User: How does a small helical protein grip a surface where charged side chains, many of them arginines, sit among exposed hydrophobic ones? That is the problem at this site on the Immunity protein 63 domain-containing protein.

Target sequence: MIVPGRPLDAKSSELQAEINRVAAQLGIRPMTVGLLTNDGLNVYVDDAGLYHFTFYERGQLGFDRAGSLDDALYWYFEDRVADDAAAWSDRKQRFQYEYDELSRFNPEWAKRRVRELAANFRRRRPDEPNPEGISLLPDIGEPL

Starting minibinder, 76 residues: EEEETEEQIEAIIDFLVRRYGADPERLAYALREAGAKDLDPEAMEEIFDAAIDDDEEALIDLLDENGLLEPIRPLL

Backbone model:
């Protein structure tokens, strides 16, 4: 629910400041914290102090991720980098592009993305040796 | 039944996530929005069978035949 004219709380203001800082580095228009829509992406802080990154389409919730400030920033900027990465038709090059871009802002975000992709390639088959997708991922200095 | 259909959709999602590294939450939403839960049970069974057989070519063809491929293509 969007409540016009209501000032942001301290956590929401901090999130907005961090989004503005990183968006400026990417050269993109920052998302407005707490401007909730029923069609598109939203970022906000709930009453419990958890940070949310959500997607709605025509009023229906598509996903809702909740976590720390670092989580929310990661989700927002990974989404923006992945959108830019779609220009690469070769999947290995796309994953390398994502890794390189995330590394510019936070090397731990870049590693986090690779770990998430590796988990996806292993989804519900953790014992399967050498899933094909793993070979497409950048080397992050640890087993995947 | 509703539970069986949800399990079938989950198996389809699991295959796509494993094959492409795709985001399971976005896939689940896109498939449901495209009408996967309302598919003819025989069509759903064919798609499900392709997924559990790890038959990518058949799965993609069947998703396309049933109008489910284009909504998820950006996620793959």

Expert: Charged groups give up water as an interface forms, and pairing or packing has to repay that cost. However plausible they look, all structures and binding effects here are computed, not measured. Each binder mutant is compared with the baseline, the best design so far.

User: In the binder's first helix, V17 rests against target N120 and R123, and in the following loop the backbone of G21 hydrogen-bonds to that same N120. Should I expect V to T at position 17, with G to Q at position 21, to boost binding?

Expert: No, expect a steep decline. The mutant has no reliable modelled pose, and both mutations are dropped. Glycine allows backbone shapes that glutamine resists, and threonine is more polar than valine, but this pair cannot separate those effects.

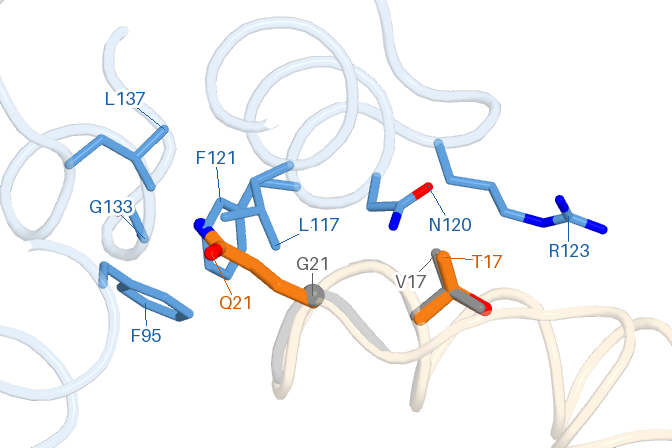
V to T at position 17 and G to Q at position 21 are overlaid on the baseline pose, with old side chains gray, new ones orange, and target residues, including N120 and R123, blue. Dashes in these pictures mark polar contacts in a single prediction; the text counts only contacts that most of the models share.

User: Binder E33, in the second helix, forms a salt bridge with target R58. Suppose E to R at position 33 were present. Would this become a poorer binder?

Expert: Yes, a much poorer one is predicted, with no dependable placement on the target. The likely trouble is that a positive charge replaces a negative one near target R58. E33 stays.

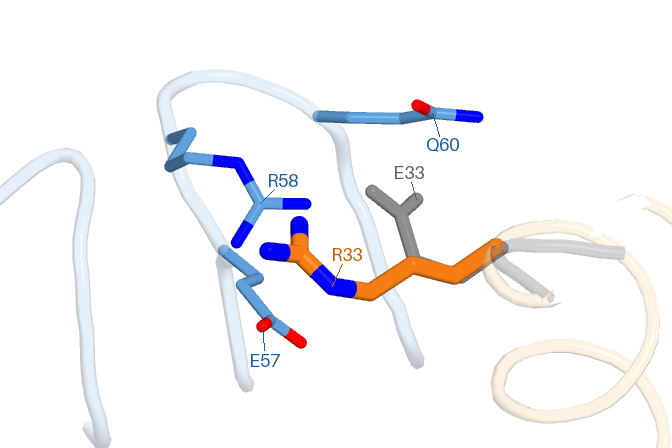
E to R at position 33 is overlaid on the baseline pose beside target E57, R58 and Q60.

User: Binder R18, in the first helix, hydrogen-bonds to the backbone of target R123 and lies against R123 and R125, close to the latter's like charge. Would R to K at position 18 be an upgrade?

Expert: No, a large predicted downgrade, and the bound arrangement becomes uncertain. Lysine keeps the charge, so arginine's reach and its flat, hydrogen-bonding guanidinium group probably matter. R18 is retained.

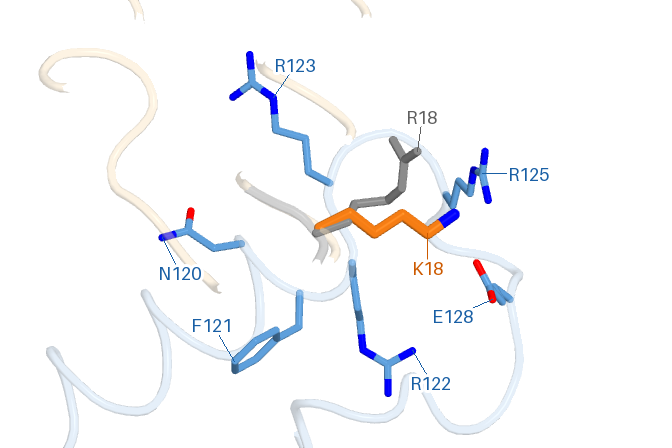
R to K at position 18 is overlaid on the baseline pose near target R123 and R125.

User: Binder I13, in the first helix, only grazes target R123, while E33 pairs with target R58. Comment on whether I to T at position 13, with E to M at position 33, favours or disfavours binding.

Expert: The pair strongly disfavours predicted binding, yields no trustworthy pose and is discarded. Methionine cannot form the salt bridge, and threonine might unsettle the binder's own packing. Either could be responsible.

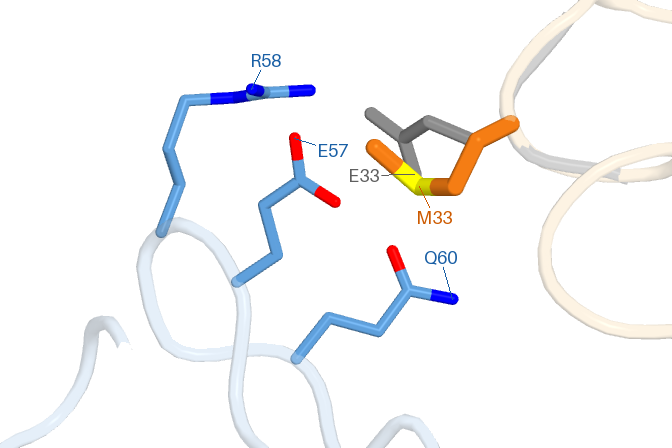
E to M at position 33 is overlaid on the baseline pose beside target E57, R58 and Q60.

User: Binder Y29, in the second helix, covers F55, E57, L61 and G62 on the target's strands and hydrogen-bonds to E57. Is binding lower or higher after Y to R at position 29?

Expert: Lower, by prediction, so Y29 stays. R29 contacts target L41 and F55 and forms a salt bridge with D79. Elsewhere, binder D23 switches from target R65 to R113, binder R26 and P74 gain links to target D83 and R94 respectively, and binder R18 loses its hydrogen bond. The gains may not repay that loss and the uncovering of the strand surface around target E57 and G62.

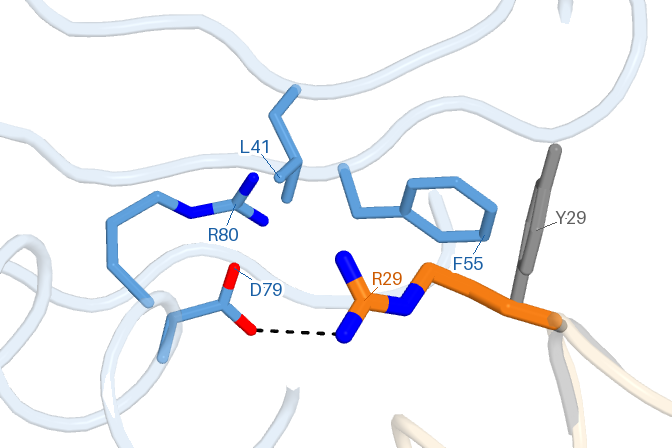
Y to R at position 29 appears near target L41, F55 and D79, with the old binder overlaid on the new pose.

User: Binder E10, in the first helix, brushes target R124. Binder E25, in the second, lies on target F63 and pairs with R65. Should I expect E to D at position 10, with E to A at position 25, to boost binding?

Expert: No, expect a sharp decline, with no clear docking arrangement. Alanine lacks the charge and length for those two contacts, making it the likelier cause, though the shorter acid may contribute. Neither is kept.

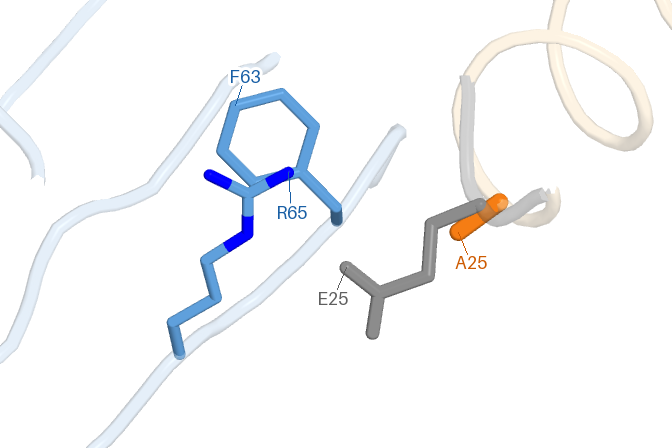
E to A at position 25 is overlaid on the baseline pose beside target F63 and R65.

User: Suppose E to D at position 33 shortened the binder's partner for target R58. Would that make a poorer binder?

Expert: Yes, a poorer one in the prediction, and its pose is uncertain. Aspartate keeps the charge but has one less methylene, suggesting that reach matters here too. The baseline stands.

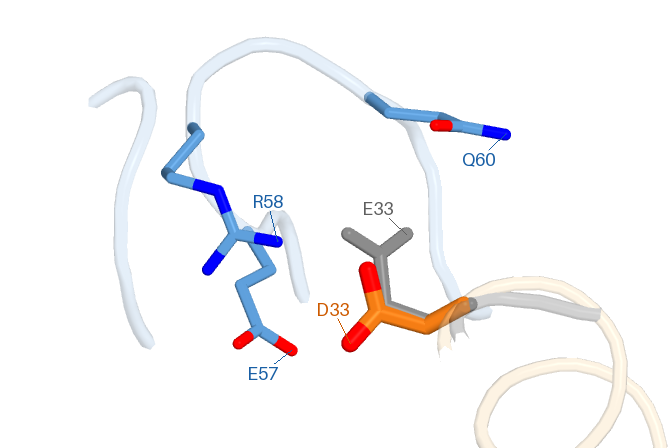
E to D at position 33 is overlaid on the baseline pose near target E57, R58 and Q60.

User: Suppose someone swapped R to Q at position 18, where the binder's arginine lies along target R123 and R125. Would that be an upgrade?

Expert: No, a major computed downgrade, without a settled pose, so R18 remains. Glutamine removes the like charge beside target R125, but its shorter side chain probably cannot reproduce arginine's contacts.

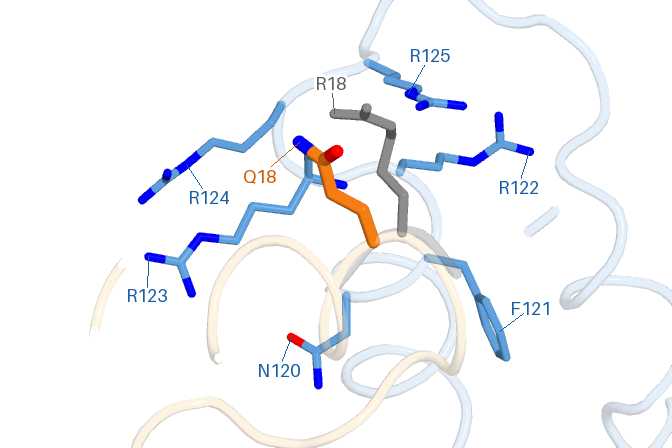
R to Q at position 18 is shown with target N120 through R125.

User: Binder E10 makes only glancing contact with target R124, and P24, at the start of the binder's second helix, sits against target R123. Do E to L at position 10 and P to A at position 24 together favour or disfavour binding?

Expert: They are predicted to disfavour it heavily, and no convincing complex emerges. Leucine removes an acid near target arginines, while alanine gives up a ring that may both pack and stiffen the helix entrance. The blame cannot be divided, and both are dropped.

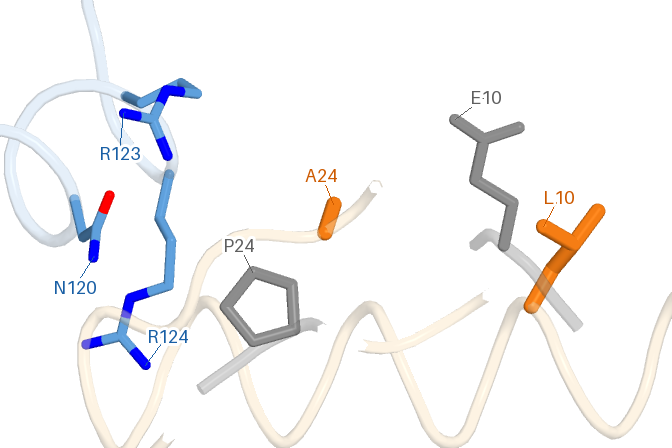
E to L at position 10 and P to A at position 24 are shown with target N120, R123 and R124.

User: Binder D54, in a loop, forms a salt bridge with target R125. Is binding lower or higher after D to E at position 54?

Expert: Higher, as modelled, and E54 enters the baseline. It makes the same salt bridge, so the contacts alone do not explain the gain. The longer side chain may reach its partner with less strain.

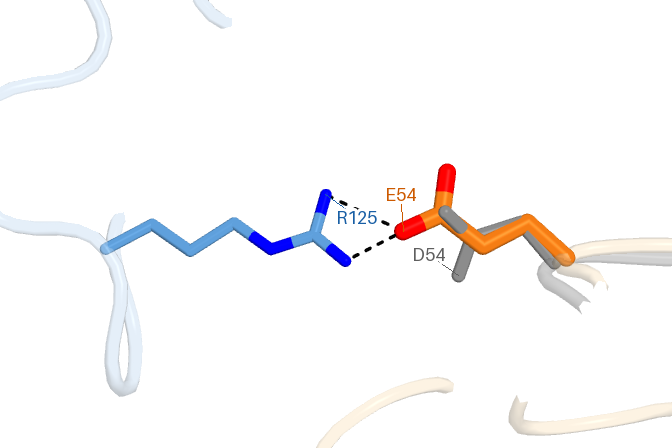
D to E at position 54 is shown with target R125.

User: With E54 in place, binder E33 still pairs with target R58. Should I expect E to R at position 33 to boost binding now?

Expert: No, expect another large decline, again without a credible pose. The charge reversal near target R58 seems just as unwelcome on this baseline, which keeps E33.

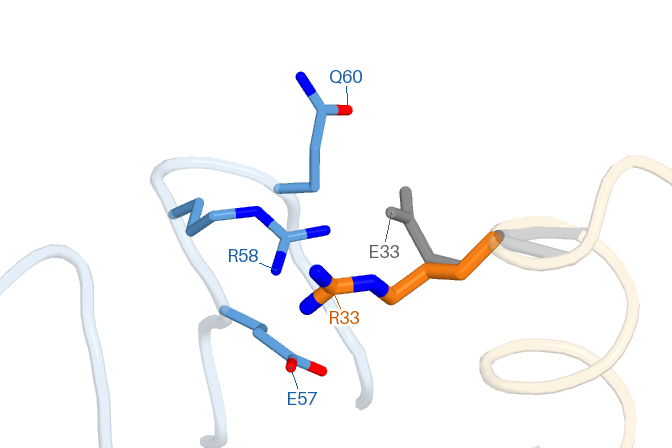
E to R at position 33 is overlaid on the baseline pose alongside target E57, R58 and Q60.

User: Binder D23, in the loop between the first two helices, forms a salt bridge with target R65. Suppose D to N at position 23 were present. Would the binder be poorer?

Expert: Yes, far poorer by prediction, and its placement is unresolved. Asparagine is nearly the same size but neutral, which points to the negative charge as the useful feature. D23 stays.

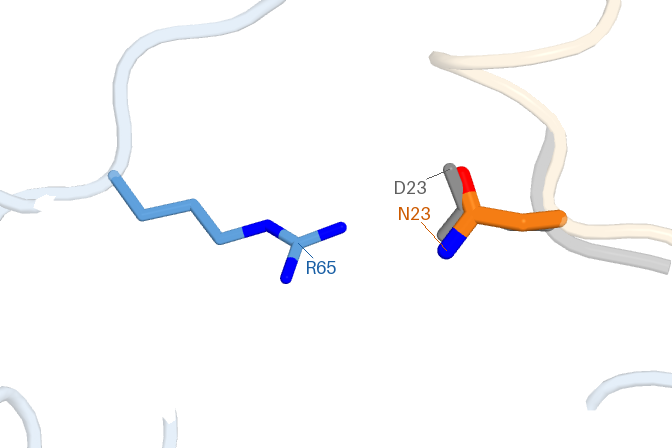
D to N at position 23 is overlaid on the baseline pose beside target R65.

User: In the binder's first helix, D14 nestles against target R123 and R124, forming salt bridges with both. Binder R19 hydrogen-bonds through its backbone to target R91, despite their like charges. Would D to E at position 14, with R to N at position 19, be an upgrade?

Expert: No, a severe downgrade is expected, with no reliable pose, and neither is kept. A longer acid might fit poorly against the two arginines, or asparagine might disturb the end of the helix. This mutant cannot distinguish the two.

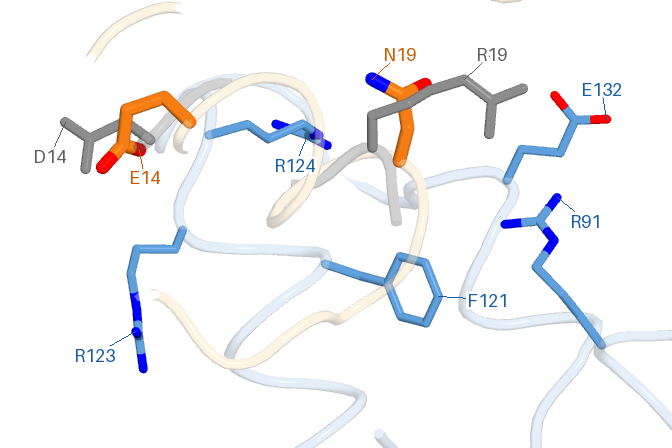
D to E at position 14 and R to N at position 19 are shown with target R91, R123, R124 and E132.

User: Binder V17 touches target N120 and R123. Comment on whether V to T at position 17, on its own, favours or disfavours binding.

Expert: It favours predicted binding and joins the baseline. T17 keeps both contacts, and its hydroxyl may suit these polar neighbours. Binder D23 trades target R65 for a salt bridge with R113 and a hydrogen bond to N120, though it nears the like charge of E78. Binder R26 leaves target F63. In hindsight, G to Q at position 21 probably drives the earlier paired loss, although that baseline lacks E54.

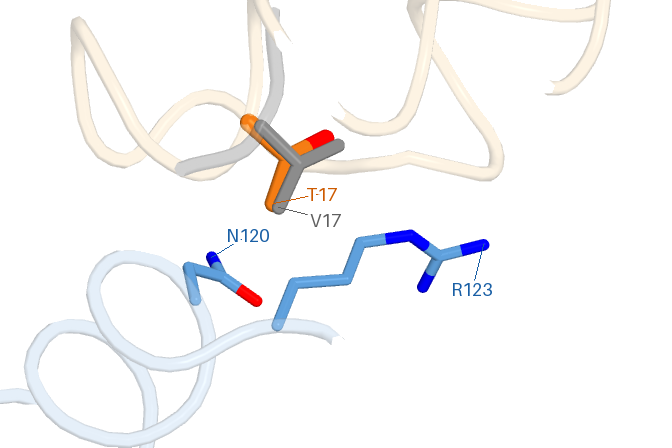
V to T at position 17 is shown with target N120 and R123.

User: Binder R18 now leans on target R123 and R125 without its hydrogen bond. Is binding lower or higher after R to N at position 18?

Expert: Much lower in the prediction, so R18 stays. N18 hydrogen-bonds to the backbone of target F121 and touches R124. Meanwhile binder D14 loses its salt bridge to target R124, binder R19 its backbone bond to target R91, and binder E33 its contact with target E57. The short amide seems to find new partners at the expense of the wider network.

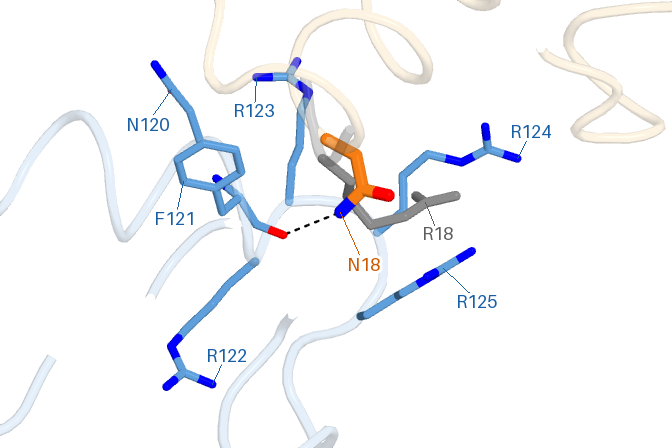
R to N at position 18 is shown with target N120 through R125.

User: The backbone of binder G21 hydrogen-bonds to target N120. Should I expect G to I at position 21 to boost binding?

Expert: No, expect a large drop, with no well-defined complex. As suspected for glutamine, a bulky side chain probably crowds or distorts this turn. G21 is retained.

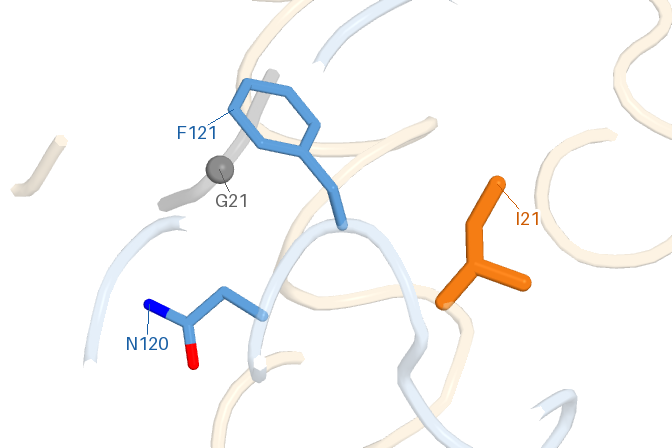
G to I at position 21 is overlaid on the baseline pose near target N120 and F121.

User: Binder Y29 now rests on target F55, E57 and G62, while R32, a helical turn further along the binder, has no steady target contact. Suppose Y to K at position 29 and R to M at position 32 were present. Would the binder be poorer?

Expert: No, a better one is predicted, and both enter the baseline. K29 lies against target L41 and F55, while M32 covers target E57, Q60 and G62. Binder E25, R26 and E33 gain packing with target R65, A82 and F55 respectively, while binder R18 and E33 lose packing with target R123 and E57. Methionine may cover the surface that tyrosine vacates, which the earlier R29 leaves open, but neither mutation can be credited alone.

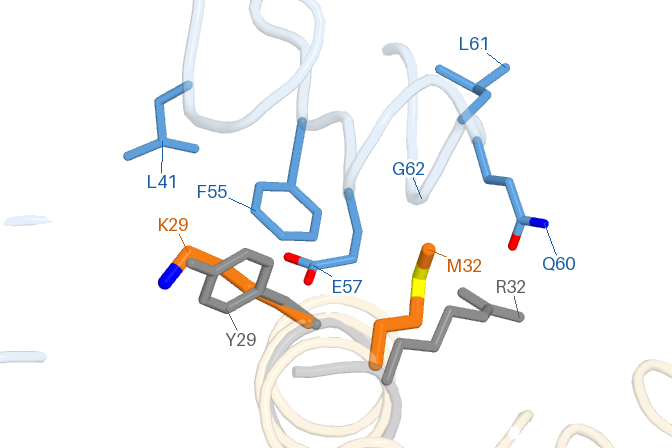
Y to K at position 29 and R to M at position 32 appear near target L41, F55, E57, Q60 and G62, with the old binder overlaid on the new pose.

User: Binder D61, in the fourth helix, has no lasting contact with the target. Would swapping D to A at position 61 be an upgrade?

Expert: No, more of a wash in predicted binding. A61 finds no steady partner either, probably because it lies outside the interface. The baseline keeps D61.

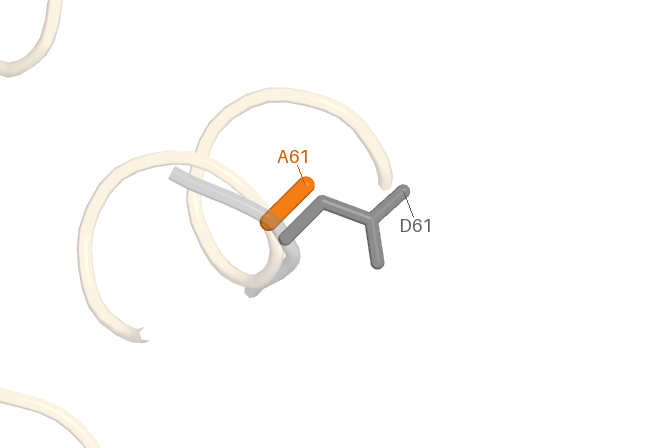
D to A at position 61 is shown with no target residue close enough to draw.

User: Binder E33 now touches target F55 and sits near the like charge of E57. Binder I52, in the third helix, has no consistent target contact. Do E to R at position 33 and I to E at position 52 together favour or disfavour binding?

Expert: They disfavour it in the prediction, and neither is kept. R33 lies against target F55 and E57 and forms a salt bridge with E57, while E52 gains no steady partner. These contacts do not explain the decline. Arginine fares poorly here on earlier baselines too, but losing isoleucine might also weaken the binder's fold.

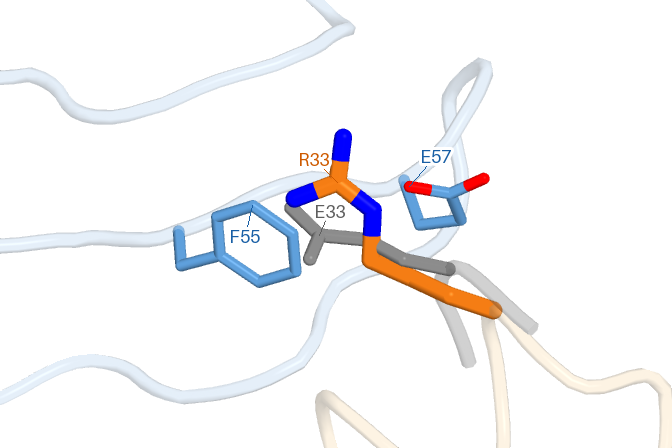
E to R at position 33 is shown with target F55 and E57.

User: Which design comes out best, and what does this target want from a binder?

Expert: The best design is predicted to bind far better than the start. It carries V to T at position 17, Y to K at position 29, R to M at position 32 and D to E at position 54.

Final sequence: EEEETEEQIEAIIDFLTRRYGADPERLAKALMEAGAKDLDPEAMEEIFDAAIDEDEEALIDLLDENGLLEPIRPLL

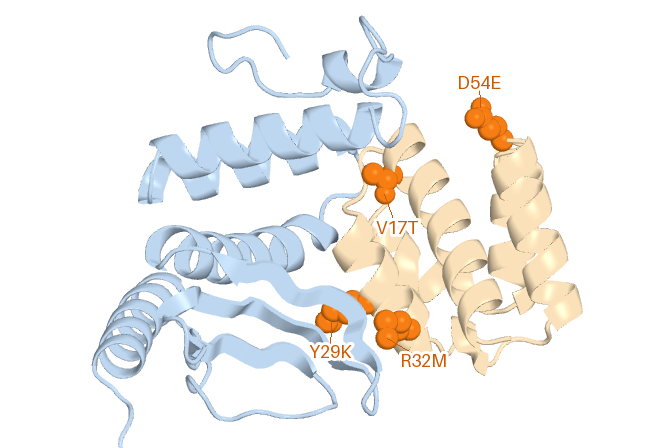
The whole final complex shows the target in pale blue and the binder in pale orange, with side chains that differ from the start as orange spheres.

The predictions favour acids of suitable length facing the target's arginine loop, R123 to R125, supplied by binder E10, D14 and E54. Alongside them, they prefer a small polar threonine at binder position 17, and arginine over lysine, glutamine or asparagine at 18, despite the nearby positive charge.

In the binder's turn, they favour G21, whose backbone joins that of A22 in bonding to target N120, and a charged D23, which pairs with target R113. In its second helix, P24 rests on target R123, E25 pairs with target R65, and binder R26 pairs with target E78 and D79. Binder K29 and M32, supported only as a pair, lay long, flexible side chains across the target's strands, and glutamate remains the preferred residue tried at binder position 33.

The predictions argue against adding bulk at binder position 21, neutralising 23, or shortening or reversing the acid at 33. They also warn against trusting a swap just because it keeps the charge or adds a salt bridge, since reach and packing appear to count as well.